Client: My target is a DUF3127 domain-containing protein from Pseudomonadota: MAVLEGNVAFVNLDEHEVYQGQSTGKYSLVLSLESADADKLAEQGVKLREYEGTKQRKFASKYDVPLFDAEGMDFNGRLTRGSKVRIAYQEGQEHPVHGVSTYLNKVKVLELAEAADGGGDF

The starting nanobody, numbered sequentially along the chain: QVQLQESGGGLVQAGGSLRLSCKASGIEFIDALTTWYRQAPGKERELVALINRGGGTYTVDSVKGRFTISRDNVQNTVYLEMNNLKPEDTAVYYCNAWSGSPRKQYWGQGTQVTVSS

A model of the two together, with the target as the first chain:
């Protein structure tokens, strides 16, 4: 298991991810990663996707995932695309087709991107 | 109200062993992500080990093979078994729990572990 920093490309941490109209049963976070971190994951058997010159990896959990602010306090806002985060994650067993799985345990929000979707309190 | 109480800390010689316990009331560890953190004087608090709701465990590389986290759901207690202790393991160890209902983390008061050379 490791700690990793990256920028949010996609986020489904409030509700399960939906694919083709069906819940996947999992929360997910897709990070854009620096080349060095992406290379390290690849050496460990994790498959990555390249998008517009940036390596990306999805991290998923069947359980809801705690979020914290940069000071380590509970984060009660909405995590947005472009935010910088640090995650704690676990690698699973290697699958012959899908490679090594990556399970998400915790998210620390280091820098929250613009709240375009109104990530305010009630 | 949620309370977490750590115990099992103390003074031990290098190469020795300790088992820390974290007993909870007001929250069930089977429903929580539970984490041991530690903080040495003048250092940032750091994650040491965690156990998720499904029983999956993690330990950081610096303690891998020496520390083991486990959970007893009947006694509602999480353990950190620490073997082959080193002076750099000297810190206050904190138990942390998060269940998501409410979306709030809970902390114990900490237990001191001191490893002498």
């Amino acid at each position: 298991m490791a700690v990793l920093e990256g920028n949010v490309a996609f986020v489904n941490l409030d509700e399960h991810e939906v694919y083709q109209g069906q819940s996947t049963g999992k929360y997910s976070l897709v990070l854009s990663l620096e080349s060095a971190d992406a290379d390290k994951l690849a050496e460990q058997g994790v498959k990555l996707r390249e998008y517009e010159g940036t390596k990306q990896r999805k991290f998923a959990s069947k359980y809801d995932v705690p979020l914290f602010d940069a000071e380590g306090m509970d984060f009660n806002g909405r995590l947005t695309r472009g935010s910088k985060v640090r995650i704690a994650y676990q690698e699973g067993q290697e699958h012959p087709v899908h490679g090594v799985s990556t399970y998400l345990n915790k998210v620390k929000v280091l820098e929250l991107a613009e709240a375009a979707d109104g990530g305010g309190d009630f | 109200q949620v309370q977490l109480q750590e115990s099992g800390g103390g003074l031990v010689q290098a190469g020795g062993s300790l088992r820390l316990s974290c007993k909870a009331s007001g929250i069930e560890f089977i429903d929580a992500l539970t984490t041991w953190y530690r903080q040495a004087p003048g250092k940032e608090r750091e994650l040491v080990a965690l156990i998720n709701r499904g029983g999956g465990t993690y330990t950081v590389d610096s303690v891998k093979g020496r520390f083991t986290i486990s959970r007893d759901n009947v006694q509602n207690t999480v353990y950190l078994e620490m073997n082959n202790l080193k002076p750099e393991d000297t810190a206050v160890y904190y138990c942390n729990a998060w269940s998501g209902s409410p979306r709030k983390q809970y902390w114990g008061q900490g237990t001191q572990v001191t490893v002498s050379s």

Consultant: All structures and binding effects here are computed predictions, not measurements.

Client: Does Leu33Asp/Thr35Leu give the target a stronger partner than the starting design?

Consultant: No, a much weaker one is predicted, with no reliable pose. In CDR1, Leu33 rests against the target's Pro66 and Lys106, and Thr35 hydrogen-bonds to that lysine. The pair removes both a nonpolar surface and a hydroxyl, so either edit could be responsible.

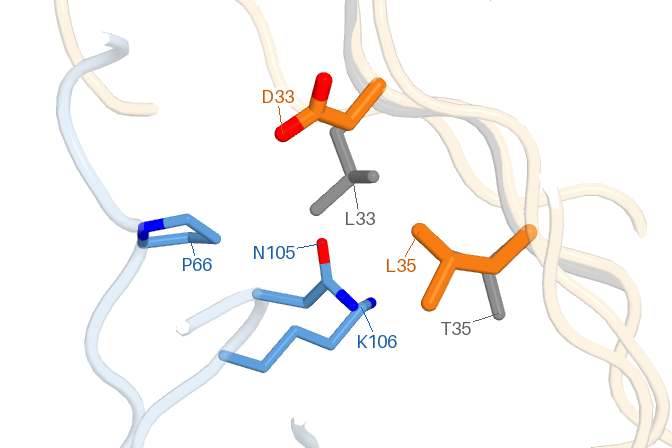
Leu33Asp/Thr35Leu laid onto the earlier pose near target Pro66 and Lys106, with old side chains gray, new ones orange and target residues blue. Each close-up shows one of several predicted models, with close polar atoms joined by dashes; a bond that most other predictions lack is treated as absent in the text.

Client: Should Leu33Asn go into affinity maturation?

Consultant: No, it is predicted to undermine binding badly. This edit alone leaves the placement uncertain, which suggests that a polar amide cannot replace leucine against the target's Pro66 ring and the carbon chain of Lys106.

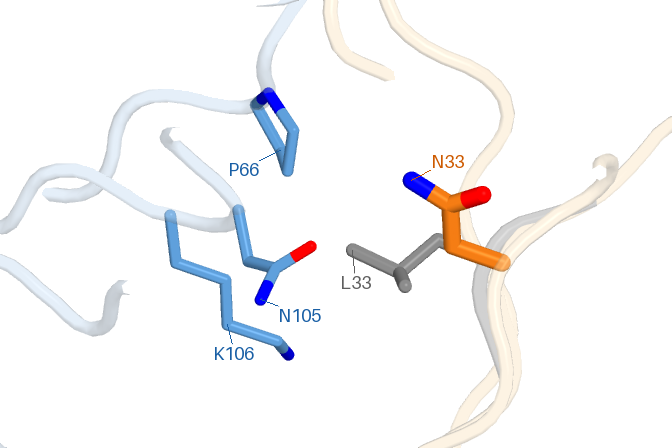
Leu33Asn laid onto the earlier pose beside target Pro66 and Lys106.

Client: Does Gln105Met make the nanobody bind better?

Consultant: No, modelled binding is far worse. In CDR3, Gln105 lies against the target's Phe68 and hydrogen-bonds to the Gly72 backbone, while its own backbone bonds to Asp74. Methionine lacks the amide's hydrogen-bonding ability, which may be why no convincing complex emerges.

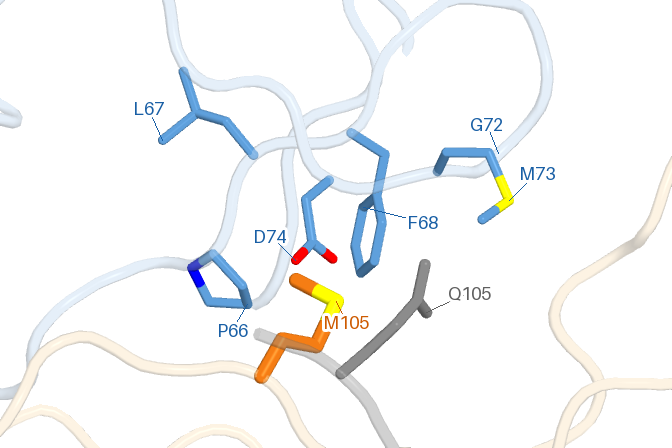
Gln105Met with target Phe68, Gly72 and Asp74.

Client: Is Arg103Leu worth synthesizing for tighter binding?

Consultant: No, it is expected to bind much worse, and its pose is unsettled. Arg103 in CDR3 only grazes the target's Leu67, Asp74 and Asn76, so direct contacts explain little. Its positive charge may matter near the target's aspartates.

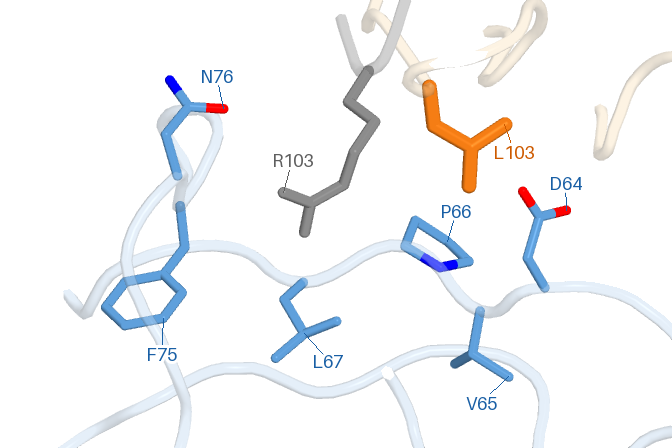
Arg103Leu laid onto the earlier pose near target Asp64, Leu67 and Asn76.

Client: Does Asn52Ala/Gly56Thr reduce affinity?

Consultant: Yes, predicted affinity decreases. In CDR2, Asn52 brushes the target's Gln90 and Asn105, whereas alanine reaches only the latter. Position 56 skims Gln90 before and after. The binder's Arg53 also loses its salt bridge to target Asp64, perhaps through a change in loop shape, but neither edit can be singled out.

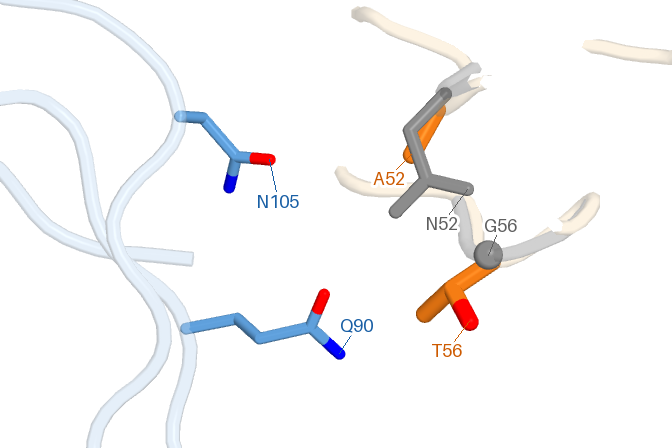
Asn52Ala/Gly56Thr with target Gln90 and Asn105.

Client: Would Arg103Asn make a stronger partner?

Consultant: No, a far weaker one in the predictions, with no dependable pose. A polar replacement fares poorly, as the nonpolar one does. I infer that arginine's charge or reach matters despite its faint contacts, so the starting design remains the best design so far.

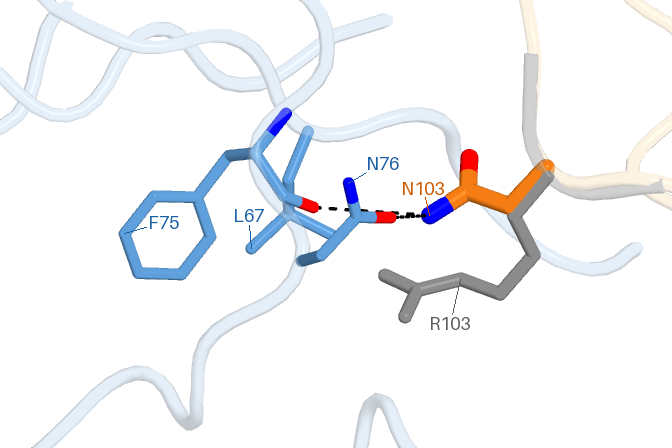
Arg103Asn with target Leu67, Phe75 and Asn76.

Client: Does Trp98Phe belong in the maturation round?

Consultant: No, computed binding falls sharply. Trp98 in CDR3 covers the target's Asp64, Val65 and Pro66, and the variant cannot be placed with confidence. Phenylalanine is smaller and has no polar group, and either difference could matter along this partly polar loop.

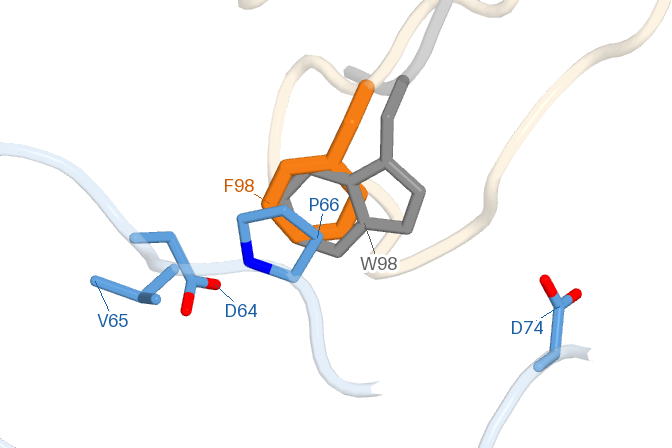
Trp98Phe with target Asp64, Val65 and Pro66.

Client: Does Arg53Lys improve binding?

Consultant: Yes, predicted binding goes up, making this the best design so far. Lysine keeps this CDR2 position against the target's Tyr63 but gives up the salt bridge to Asp64. The binder's framework Leu47 gains contact with target Met1, while its Thr57 loses a backbone hydrogen bond to Gln90. That trade doesn't clearly explain the gain, but the salt bridge appears dispensable.

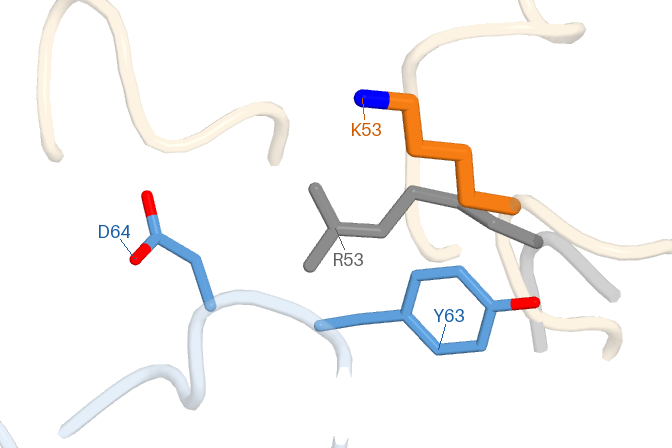
Arg53Lys with target Tyr63 and Asp64.

Client: With Lys53 carried forward, is Gly54Ile/Gly100Lys worth making?

Consultant: No, it is expected to bind far worse, with no credible pose. Gly54 in CDR2 just meets the target's Tyr63, and Gly100 in CDR3 just meets Asp64. Large side chains could crowd the interface or restrict backbone shapes that glycine allows, though their effects can't be separated.

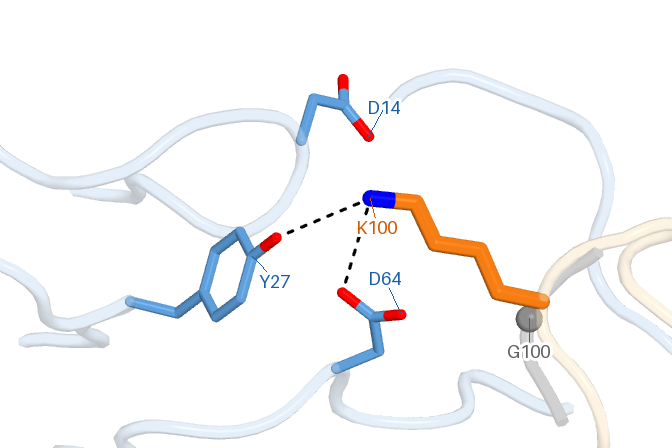
Gly100Lys with target Asp14, Tyr27 and Asp64.

Client: Does Tyr58Thr cost affinity?

Consultant: No, predicted affinity increases, so it joins Lys53 in the best design so far. In CDR2, Tyr58 lies against the target's Met1 and Gln90. Threonine keeps the Gln90 contact and hydrogen-bonds to the target's Tyr89 backbone.

The binder's Asp61 and Asn96 also gain hydrogen bonds, to the Met1 backbone and Lys106 respectively, although Leu47 and Leu50 lose some packing. A small hydroxyl-bearing side chain may let these polar groups meet.

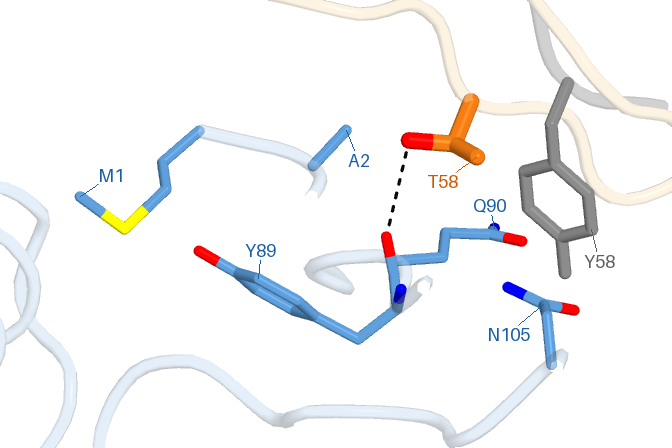
Tyr58Thr with target Met1, Tyr89 and Gln90.

Client: Does Leu33Asn/Gly56Asn make a stronger partner than that design?

Consultant: No, a much weaker one is predicted, and its placement is unclear. The binder again gives up the leucine that covers target Pro66 and Lys106, while Gly56 has only a glancing contact with Gln90. Leu33Asn is damaging alone in the starting design, so it may be enough to explain this.

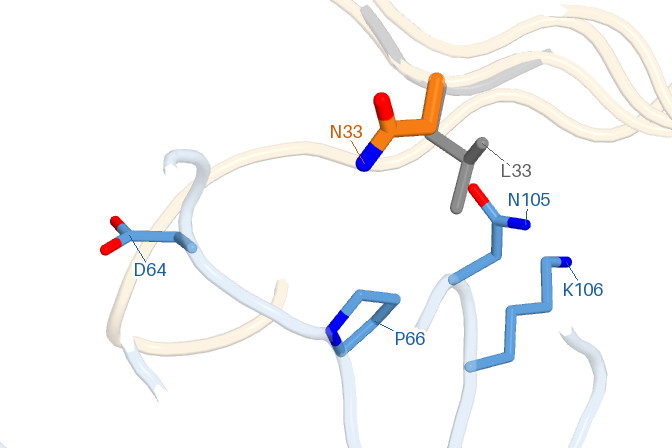
Leu33Asn laid onto the earlier pose near target Asp64, Pro66 and Lys106.

Client: Should Leu50Ala/Trp98Arg go into maturation?

Consultant: No, the pair severely undermines modelled binding and yields no trustworthy pose. Leu50 in CDR2 sits against the target's Asn105, and Trp98 spans its Asp64 to Pro66. Alanine could leave a gap, and arginine replaces a broad ring with a flexible, charged chain. Either might account for the loss.

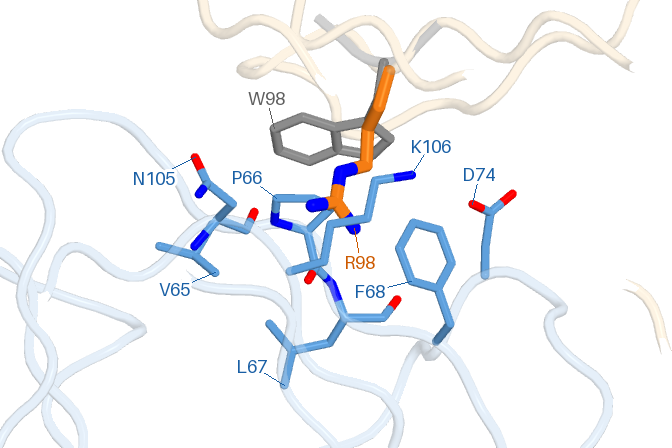
Trp98Arg laid onto the earlier pose near target Val65, Pro66 and Asp74.

Client: Does Lys104Arg/Gln105Glu help binding?

Consultant: No, computed binding drops steeply, with no settled pose. The binder's Lys104 hardly reaches target Asp74, and arginine preserves its charge. Glutamate, however, cannot donate glutamine's hydrogen bond to the target's Gly72 backbone and brings negative charge near Asp74. That makes it the likelier cause, though it isn't tested alone.

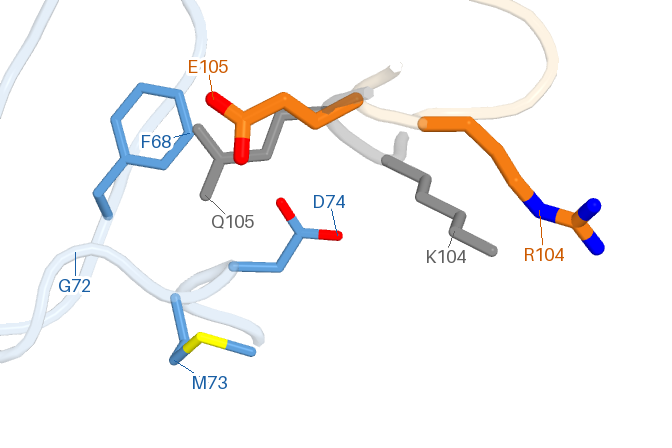
Lys104Arg/Gln105Glu with target Phe68, Gly72 and Asp74.

Client: Is Trp98Tyr/Gln105Asn worth synthesizing?

Consultant: Yes, it is predicted to bind more tightly, and both edits enter the best design so far. Tyr98 still covers the target's Asp64, Val65 and Pro66. The binder's new Asn105 keeps the Phe68 contact and the backbone bond to Asp74, and trades the Gly72 bond for another to Asp74.

The pose shifts, bringing the binder's Tyr37 and Leu47 against target Lys106, and Leu47 against Met1. Meanwhile, its Leu33 leaves Lys106, Asp61 loses its bond to Met1, and Arg103 loses a salt bridge it has by now formed with Asp64. Tyrosine, like tryptophan but unlike phenylalanine, carries a polar group, which may help, but neither edit can take sole credit.

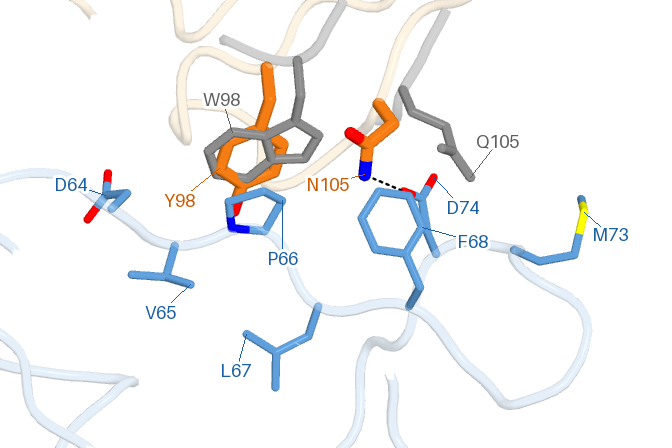
Trp98Tyr/Gln105Asn with target Asp64, Pro66, Phe68 and Asp74.

Client: Does Leu50Phe/Asn96Leu lower affinity?

Consultant: Yes, predicted affinity falls a long way, and the pose becomes unreliable. Leu50 now nestles against the target's Met1 and Asn105, where phenylalanine may be too bulky. Leucine at 96, in CDR3, cannot make asparagine's hydrogen bond to target Lys106. Either or both could contribute.

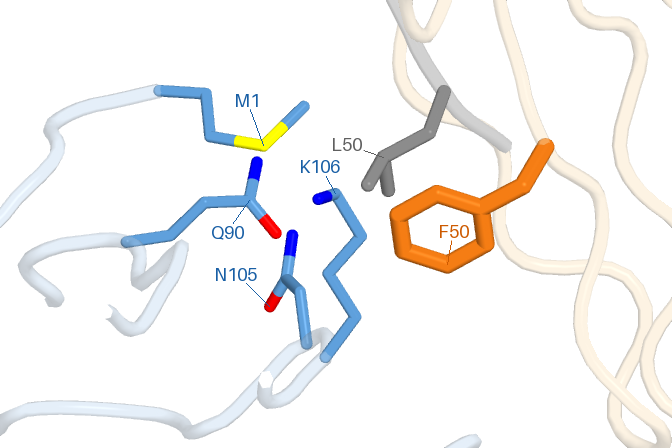
Leu50Phe with target Met1, Asn105 and Lys106.

Client: Would Thr58Phe give the target a stronger partner?

Consultant: No, a far weaker one is predicted. In the shifted pose, Thr58 touches the target's Met1 and Gln90 and hydrogen-bonds to the Met1 backbone. Phenylalanine keeps the packing but loses that bond, and the binder's Asn96 loses its bond to Lys106. The Asn96 bond is also absent with tyrosine here, suggesting that a ring hinders the neighboring polar contacts.

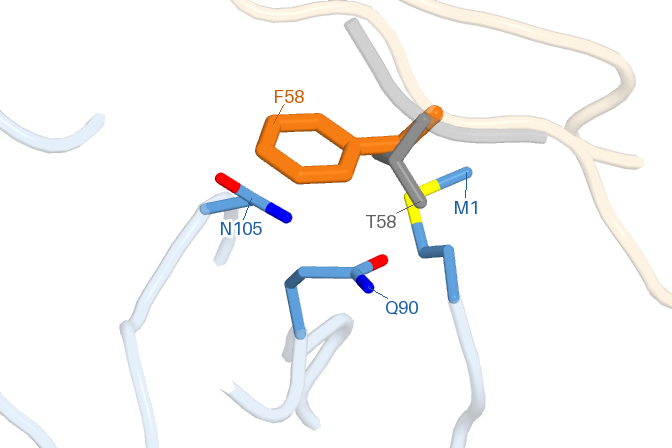
Thr58Phe with target Met1, Gln90 and Asn105.

Client: Which design is best overall?

Consultant: The one carrying Arg53Lys/Tyr58Thr/Trp98Tyr/Gln105Asn, which has a confidently modelled interface and is predicted to bind far better than the start: QVQLQESGGGLVQAGGSLRLSCKASGIEFIDALTTWYRQAPGKERELVALINKGGGTTTVDSVKGRFTISRDNVQNTVYLEMNNLKPEDTAVYYCNAYSGSPRKNYWGQGTQVTVSS

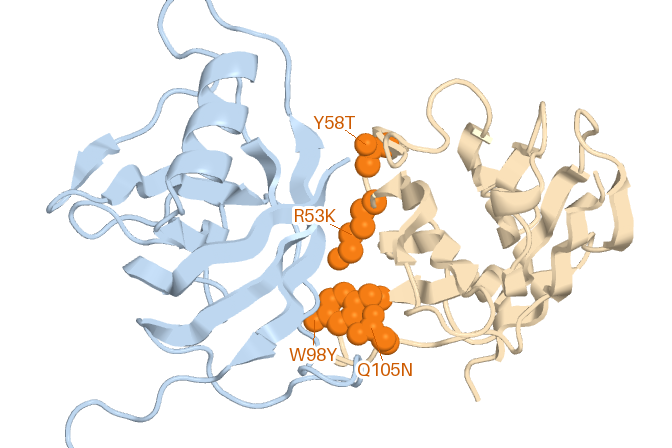
The final complex, with the target pale blue, the binder pale orange and side chains that differ from the start as orange spheres.

Client: What does this target want from a binder?

Consultant: The predictions favor surrounding the target's Lys106 with hydrogen-bonding partners, here Thr35, Tyr37 and Asn96, with Leu47 packed alongside. The target's Asp64 to Pro66 stretch suits nonpolar Leu33 and an aromatic at 98, apparently one with a polar group. Its Phe68 and Asp74 suit a neutral amide at binder position 105, with asparagine favored in combination with Tyr98.

In CDR2, they favor lysine at 53 against target Tyr63, small, polar threonine at 58 by Met1 and Gln90, and keeping Leu50 against Met1 and the target's Asn105. Arg103, which ends up salt-bridged to target Asp14, also looks worth keeping.

They argue against polar residues at 33, phenylalanine at 58 or 98, methionine at 105 and neutral replacements at 103. On weaker evidence from paired edits, they also disfavor glutamate at 105, resizing Leu50, putting leucine at 35 or 96, and enlarging the glycines at 54, 56 and 100.